Client: The target is a putative lipoprotein from Bacteriovoracales, and the sequence here may be only one domain of it. The binder is a 66-residue minibinder, and its starting design is the first reference.
Target sequence: MKTLFFIPFILLLSLSCSKEEPRYTPLELYDVAIKCDKSIEQLRLNDLNRPLCKNYPEGCVQEYVFRYKIRLVEMAVIMYQTPELAKKAAKELNQYYVRNWVFDEIKGEPVLEDYVTKCFGAVNPQ
Starting binder sequence: NLEEAISFIKTLIHMILQEIDQRELHAAANPGDPEVTEEIQRELADYEEQLEQLEEMLAEVEEAMQ

Here is the predicted structure of the unmutated complex.
Amino acid sequence: MKTLFFIPFILLLSLSCSKEEPRYTPLELYDVAIKCDKSIEQLRLNDLNRPLCKNYPEGCVQEYVFRYKIRLVEMAVIMYQTPELAKKAAKELNQYYVRNWVFDEIKGEPVLEDYVTKCFGAVNPQ
Amino acid sequence: NLEEAISFIKTLIHMILQEIDQRELHAAANPGDPEVTEEIQRELADYEEQLEQLEEMLAEVEEAMQ
């Protein structure tokens, strides 16, 4: 009888002791984006507009790069292998990050800076 | 309701656009393999049809909201 109560408690403690920051899957990120502002558009990628990991700091995941548009302004949305690498990349780029994602082409665009900050809690780690 | 339908359709469009790009990247990684290229072209044709249908549905739902 008493062993049932220890299993859930141990699982909760394990989660509390984790040093790993939370992550977003591509779908989770998009879900946050559209629930915050339904006017968000995901643009179709082509060879001219696709973010290329060779142009980004280490940790970029080429399979999960996107371009979002809010009103008239576009941004690049880049998945990183880890939140630590995303933070490092955002610092090198002077751009924004949240969890394992980097938002590029944001700095200097108030509409985009406000959006990622309000909707995702994204920060520029500079 | 119509707002939820828009969000759902846009989510499906997001997933299709991701599949299209991943297939295009796969083909680019295998430029000399005609079997990969032919299979990807068939898959892209199917995804393009699905995308067109979803965009038509989205346009209808957005019109109904006016």
Where does the binder sit?

Consultant: On a mixed patch. The target's helices offer Pro26, Leu27, Tyr30 and Ile34, its strands Phe66 and Tyr68, and its loops a stretch from Lys38 to Arg50 plus Gln62, Glu63 and Tyr64. So there is a greasy, aromatic centre with positive charge from Arg44 and Arg50 at one end and Lys38 at the other. Nearly all the binder's contacts come from its helix 1; Glu48, on helix 2, adds a salt bridge to Arg44. Structures and binding changes alike are a model's predictions, not observations.

Client: The first trial pairs Asp21→Ser on helix 1 with Glu48→Lys on helix 2. In the reference, Asp21 packs against the target's Leu45 and forms a salt bridge with Arg50, while Glu48 pairs with Arg44. How do the mutations alter the interaction?

Consultant: The interaction is predicted to be diminished, so the reference stays. The model gives no reliable placement for either new side chain. A likely reason is charge: serine cannot pair with Arg50, and lysine has the same charge as Arg44. The trial does not separate the two.

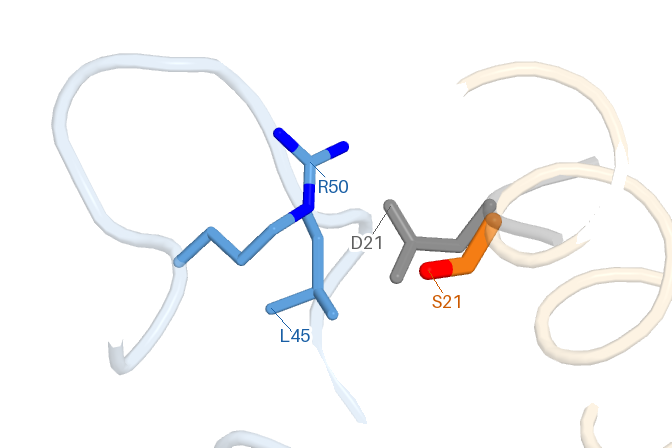
Binder Asp21→Ser, old side chain gray and new one orange, with target residues Leu45 and Arg50 in blue. Each close-up shows one of several predicted models, with close polar atoms joined by dashes; the text counts only contacts that most of the models share.

Client: The second trial combines Lys10→Pro and Leu17→Met, both on helix 1. Lys10 makes a backbone hydrogen bond to the target's Tyr30, packs on Ile34, and reaches the backbone of Lys38 with its side chain. Leu17 packs on Gln42 and Arg44. Is predicted binding diminished in the double variant?

Consultant: Yes, and by a large margin; the reference is kept. Neither new residue is placed with confidence. Proline is a poor fit inside a helix and lacks lysine's long, charged side chain, which probably matters here, though the methionine change cannot be ruled out as a contributor.

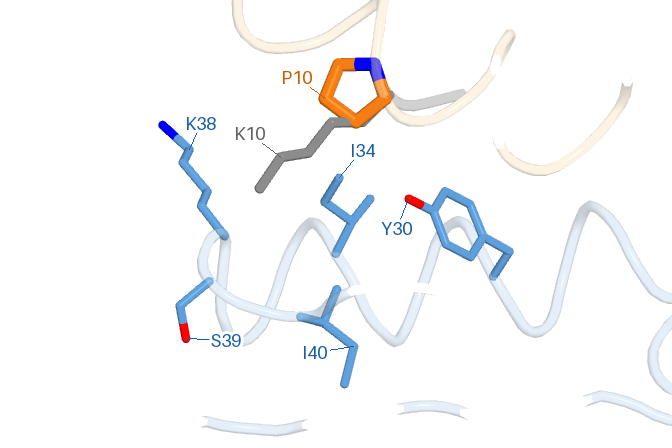
Binder Lys10→Pro, laid onto the earlier design's pose, near target residues Tyr30, Ile34, Lys38, Ser39 and Ile40.

Client: Now His14→Phe alone, in the middle of helix 1. His14 packs on the target's Tyr30, Gln42 and Phe66 and hydrogen-bonds to Gln42. Could this mutation give the binder a tighter hold?

Consultant: Not according to the prediction: the hold stays similar, and the reference does not change. Phe14 keeps the packing and extends it to Pro26 and Leu27, but gives up the hydrogen bond. Elsewhere, Lys10 loses its backbone bond to Tyr30 and Glu24 its salt bridge with Arg50. Gains and losses may roughly cancel.

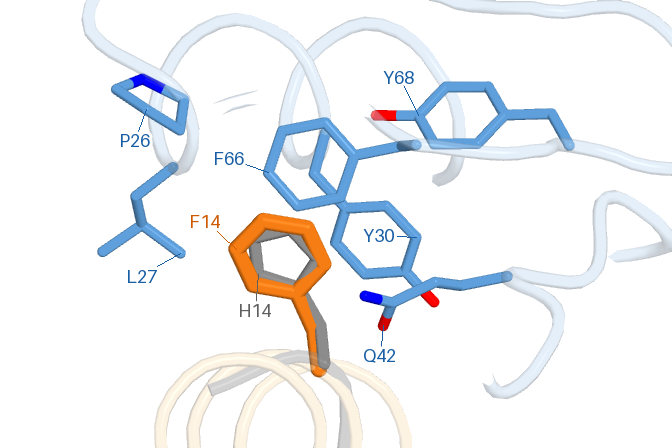
Binder His14→Phe, with target residues Pro26, Leu27, Tyr30, Gln42, Phe66 and Tyr68.

Client: The fourth trial takes His26→Tyr, near the end of helix 1, with Met65→Leu, near the end of helix 2. Neither original residue has a steady contact with the target. How do the mutations alter the interaction?

Consultant: They are predicted to leave it essentially unaltered, and the reference stays. Tyr26 and Leu65 make no steady contact either, so the likely reason is simply that both positions lie outside the interface.

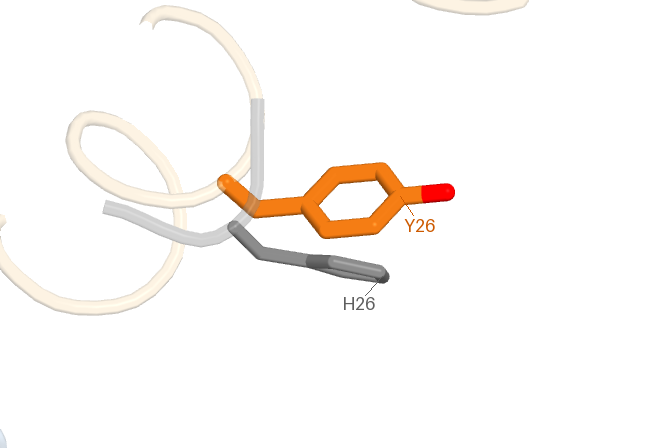
Binder His26→Tyr, with no target residue close enough to be drawn.

Client: Back to position 10, with Lys10→Trp on its own. The lysine has the same contacts as before: Tyr30, Ile34 and the backbone of Lys38. Is predicted binding diminished?

Consultant: Yes, strongly, and the reference is retained. The tryptophan has no dependable placement. It is bulky and has no positive charge, so it probably cannot stand in for a slim lysine. Here the effect belongs to position 10 alone.

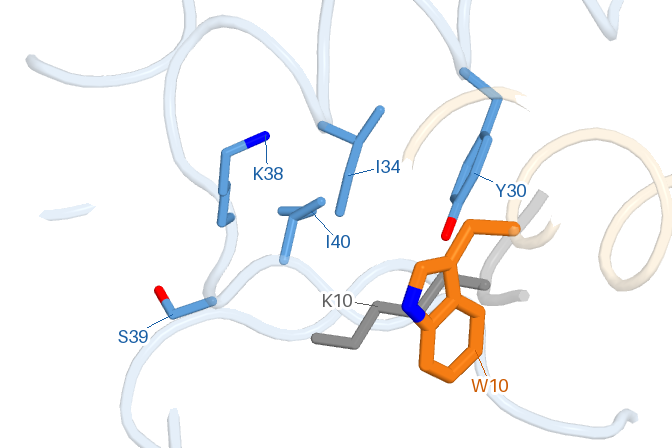
Binder Lys10→Trp, with target residues Tyr30, Ile34, Lys38, Ser39 and Ile40.

Client: The sixth trial joins Thr11→Ile and His14→Leu, one helical turn apart. Thr11 only grazes the target's Leu27 and Tyr30; His14 packs on Tyr30, Gln42 and Phe66 and hydrogen-bonds to Gln42. Could the pair tighten the hold?

Consultant: No, the model expects a much looser hold, and the reference stands. Neither new side chain is placed reliably. Leucine offers neither the histidine's aromatic ring nor its hydrogen bond, which may be part of the cause, but the isoleucine's share is unknown.

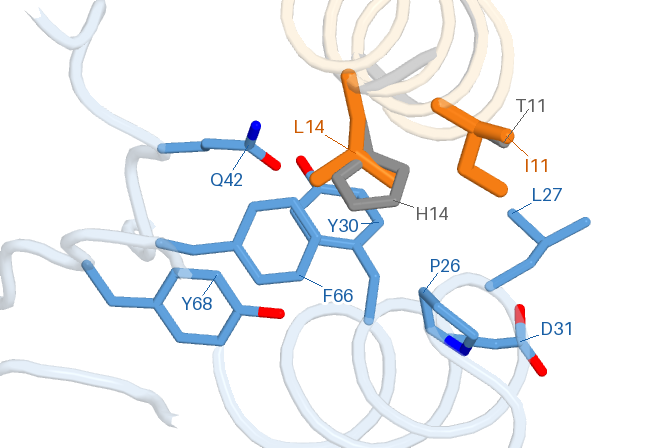
Binder Thr11→Ile and His14→Leu, laid onto the earlier design's pose, near target residues Pro26, Leu27, Tyr30, Asp31, Gln42, Phe66 and Tyr68.

Client: Next come Glu24→Asp on helix 1 and Glu48→Pro on helix 2. Glu24 forms salt bridges with the target's Arg44 and Arg50, and Glu48 with Arg44. How do they alter the interaction?

Consultant: The interaction is predicted to be diminished, leaving the reference in place. No new contacts can be read with confidence. Asp24 keeps the negative charge on a shorter side chain, whereas Pro48 has no charge to offer Arg44. Either could contribute.

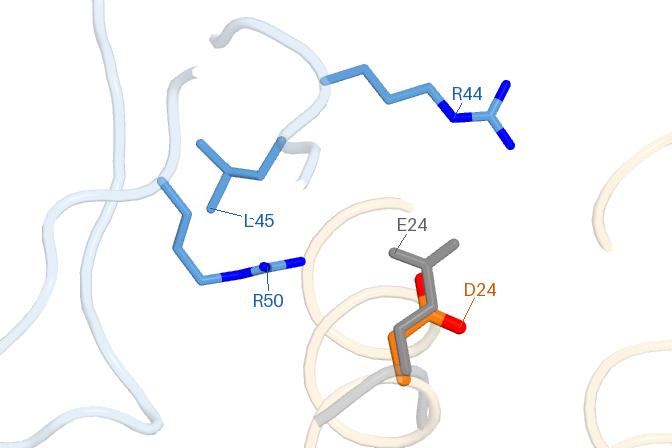
Binder Glu24→Asp, with target residues Arg44, Leu45 and Arg50.

Client: The eighth trial pairs Glu3→Asp, near the start of helix 1, with Gln18→Met, further along it. Glu3 has only a marginal contact with the target's Lys38; Gln18 packs on Tyr64 and Phe66. Is predicted binding diminished?

Consultant: No, it is plainly enhanced, and this double variant becomes the new reference. Asp3 now packs on Lys38, and Met18 keeps its place on Tyr64 and Phe66. An apolar methionine suits those aromatic rings, and an acid suits a lysine, but the credit cannot be divided between them.

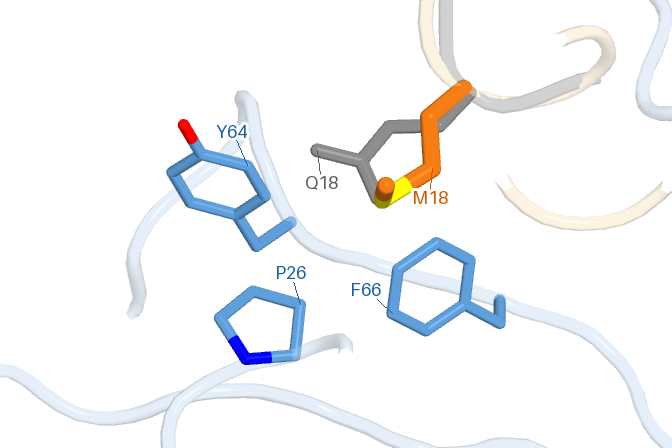
Binder Gln18→Met, with target residues Pro26, Tyr64 and Phe66.

Client: On that new reference, Glu48→Arg is tried alone. Glu48 still holds its salt bridge with the target's Arg44. Could arginine give a tighter hold?

Consultant: No, a looser one is predicted, and the reference is unchanged. Arg48 has no steady contact. Gln22 also loses its hydrogen bond to the backbone of Glu63, and Glu24 its salt bridge with Arg44. Like charges repelling between Arg48 and Arg44 would account for this.

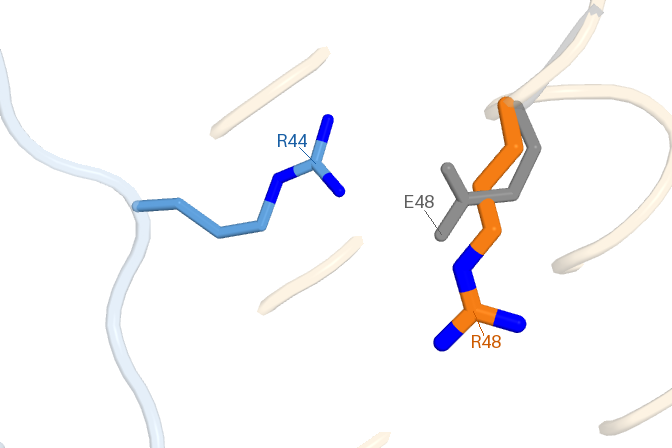
Binder Glu48→Arg, with target residue Arg44.

Client: Then Ile20→Leu, on helix 1. The isoleucine packs on the target's Arg44. How does this mutation alter the interaction?

Consultant: The prediction leaves it about the same, so the reference remains. Leu20 touches Arg44 only lightly, while Glu48 now packs on that arginine as well. The two side chains are similar in size and equally apolar, which fits a small effect.

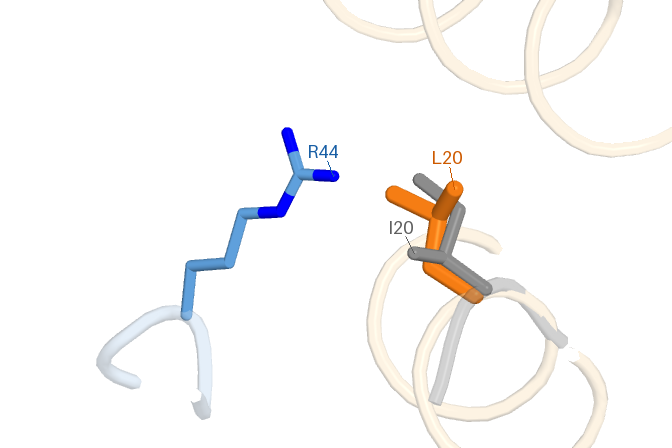
Binder Ile20→Leu, with target residue Arg44.

Client: Positions 11 and 14 return together as Thr11→Met and His14→Ile. Thr11 lightly touches the target's Tyr30; His14 has its packing on Tyr30, Gln42 and Phe66 and its hydrogen bond to Gln42. Is predicted binding diminished?

Consultant: Yes, diminished, and the reference holds. Met11 gains packing on Leu27 and Asp31, but Ile14 keeps only Tyr30 and Gln42, losing Phe66 and the hydrogen bond. Leu17 also leaves Gln42. The loss of an aromatic ring at position 14 may outweigh the gain at 11, though the two are not tested apart.

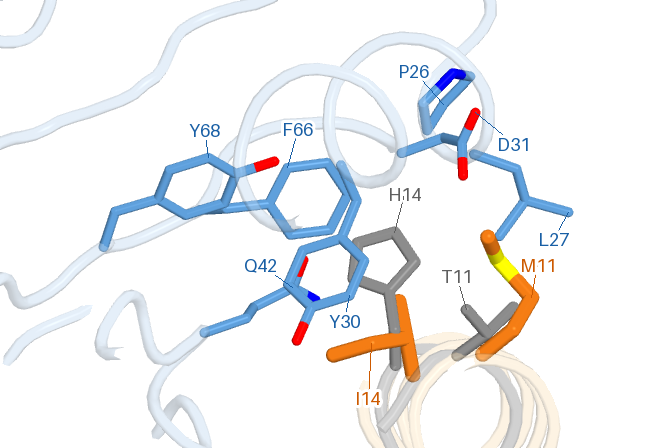
Binder Thr11→Met and His14→Ile, with target residues Pro26, Leu27, Tyr30, Asp31, Gln42, Phe66 and Tyr68.

Client: The twelfth trial has Leu25→Tyr on helix 1 and Glu48→Ala on helix 2. Leu25 packs on the target's Arg50, and Glu48 pairs with Arg44. Could they tighten the hold?

Consultant: No, the predicted hold is looser, and the reference stays. Tyr25 packs on both Arg50 and Gln62, yet Ala48 has no steady contact and Leu17 loses Arg44. The missing negative charge opposite Arg44 is a plausible cause, but the tyrosine is not cleared.

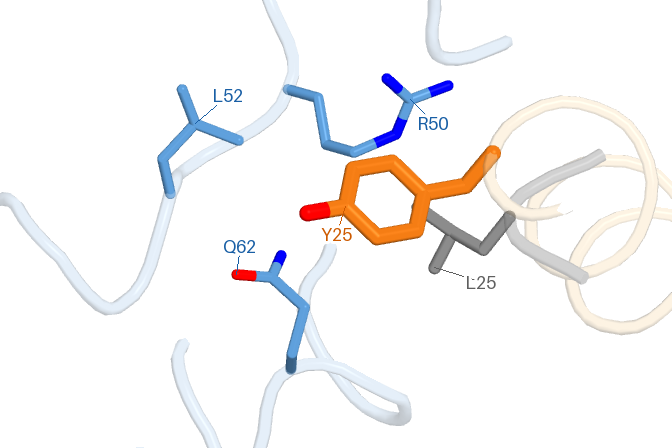
Binder Leu25→Tyr, with target residues Arg50, Leu52 and Gln62.

Client: Now Met15→Phe with Leu17→Val, both on helix 1. Met15 just reaches the target's Leu27; Leu17 packs on Gln42 and Arg44. How do they alter the interaction?

Consultant: It is predicted to be diminished, so the reference carries on. The contacts do not explain why. Phe15 packs more fully on Leu27, Val17 keeps both its partners, and His14 gains Tyr68; the one listed loss is Glu24's salt bridge with Arg44.

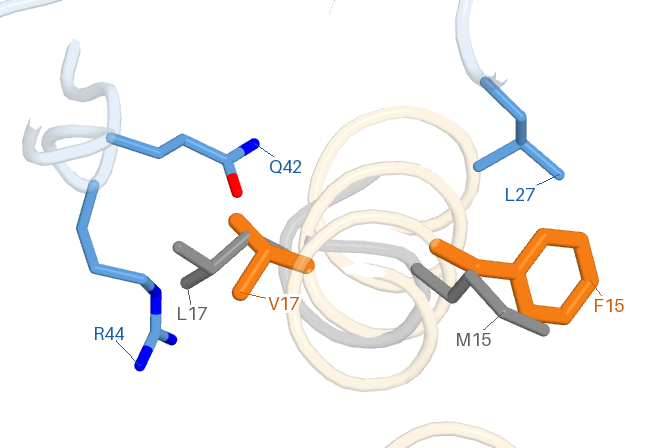
Binder Met15→Phe and Leu17→Val, with target residues Leu27, Gln42 and Arg44.

Client: His14→Phe comes back, this time on the reference carrying Asp3 and Met18. The histidine has its usual contacts with Tyr30, Gln42 and Phe66. Is predicted binding diminished?

Consultant: No, it is enhanced here, and the Phe14 variant becomes the reference. As before, Phe14 adds Pro26 and Leu27 and drops the hydrogen bond to Gln42; Glu24 loses Arg44. An apolar ring suits this greasy pocket. The same mutation was neutral on the starting design, so its benefit seems to depend on the surroundings, perhaps on the changes at 3 and 18.

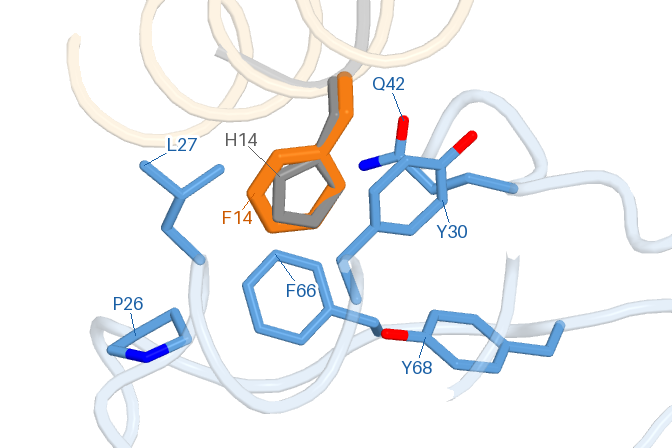
Binder His14→Phe on the later reference, with target residues Pro26, Leu27, Tyr30, Gln42, Phe66 and Tyr68.

Client: Position 10 again, with Lys10→Glu alone. In this reference Lys10 packs on the target's Ile34 and hydrogen-bonds to the backbone of Lys38. Could glutamate tighten the hold?

Consultant: No, the model predicts a looser hold, and the reference is kept. Glu10 only skims Tyr30 and Ile34, and the bond to Lys38's backbone is gone, although Thr11 gains packing on Leu27. Reversing the charge probably costs the lysine's hydrogen bond.

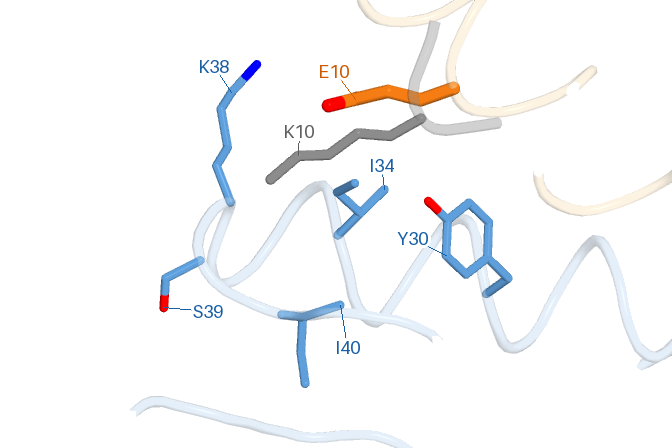
Binder Lys10→Glu, with target residues Tyr30, Ile34, Lys38, Ser39 and Ile40.

Client: The sixteenth trial joins Ser7→Val, early in helix 1, to Glu48→Asp on helix 2. Ser7 makes slight contact with the target's Ile34 and Lys38; Glu48 holds Arg44. How do they alter the interaction?

Consultant: The interaction is predicted to be enhanced, and this variant becomes the reference. Val7 packs on Ile34, apolar against apolar, and Asp48 preserves the salt bridge with Arg44. Ile6 also gains packing on Lys38, and Lys10 a hydrogen bond to the backbone of Ile40. The valine is the likelier source, but the pair is not separated.

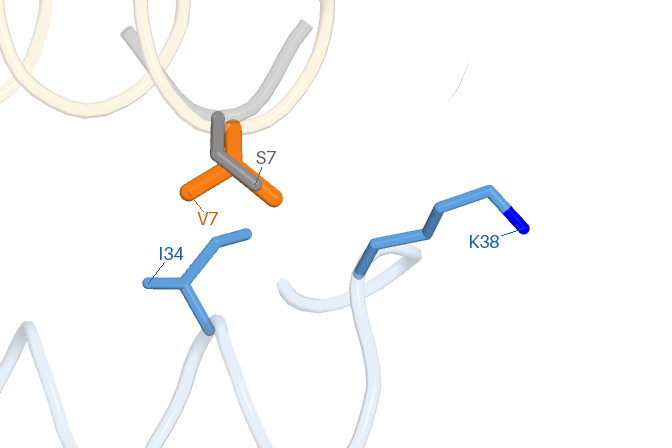
Binder Ser7→Val, with target residues Ile34 and Lys38.

Client: And Gln22→Lys, on helix 1? The glutamine hydrogen-bonds to the backbone of the target's Glu63. Is predicted binding diminished?

Consultant: No, it is undiminished, but not improved either, so the reference stays. Lys22 packs on Glu63 and Tyr64 and hydrogen-bonds to Tyr64. It seems to exchange one set of polar contacts for another of similar worth.

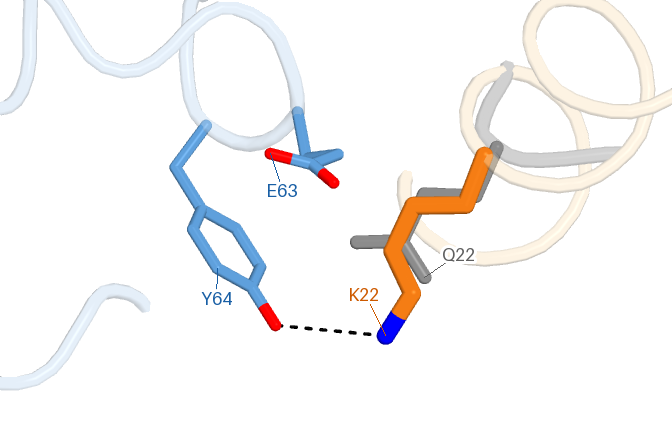
Binder Gln22→Lys, with target residues Glu63 and Tyr64.

Client: Which design is the overall best, then?

Consultant: The one from the sixteenth trial, carrying Asp3, Val7, Phe14, Met18 and Asp48. It is predicted to bind far better than the start, with a confidently modelled interface.
Final binder sequence: NLDEAIVFIKTLIFMILMEIDQRELHAAANPGDPEVTEEIQRELADYDEQLEQLEEMLAEVEEAMQ

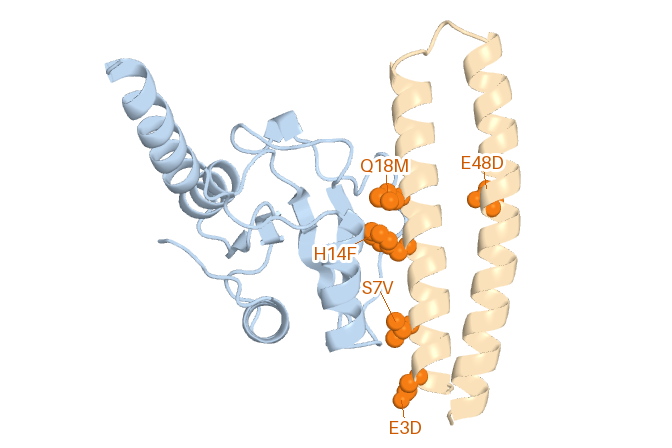
The whole final complex, target pale blue and binder pale orange, with the side chains that differ from the start as orange spheres.

Client: So what does this target want from a binder?

Consultant: The predictions favor a helix with an apolar, partly aromatic middle and charges matched at its edges. Position 14 sits over Pro26, Leu27, Tyr30 and Phe66 and favors phenylalanine, at least once the neighbouring changes are in place; leucine and isoleucine fare worse there, though each came with a change at 11. Position 18 appears to suit methionine against Tyr64 and Phe66, and position 7 valine against Ile34, both with the doubt that they arrived in pairs.

Position 10 should stay lysine: tryptophan and glutamate each fail alone, and proline fails in company. Position 48 wants an acid facing Arg44. Arginine is worse by itself, lysine, proline and alanine are worse in pairs, and aspartate keeps the salt bridge. Asp21 and Glu24 face Arg50 and are best left acidic, though no trial isolates them. Asp3 appears to suit Lys38 in the same way.

Avoid positive charge near Arg44, and don't expect much from positions 26 and 65, which lie away from the target. Positions 20 and 22 tolerate the swaps tried. More contact is not enough by itself: Phe15 and Tyr25 both gain packing in variants that are predicted to bind less well.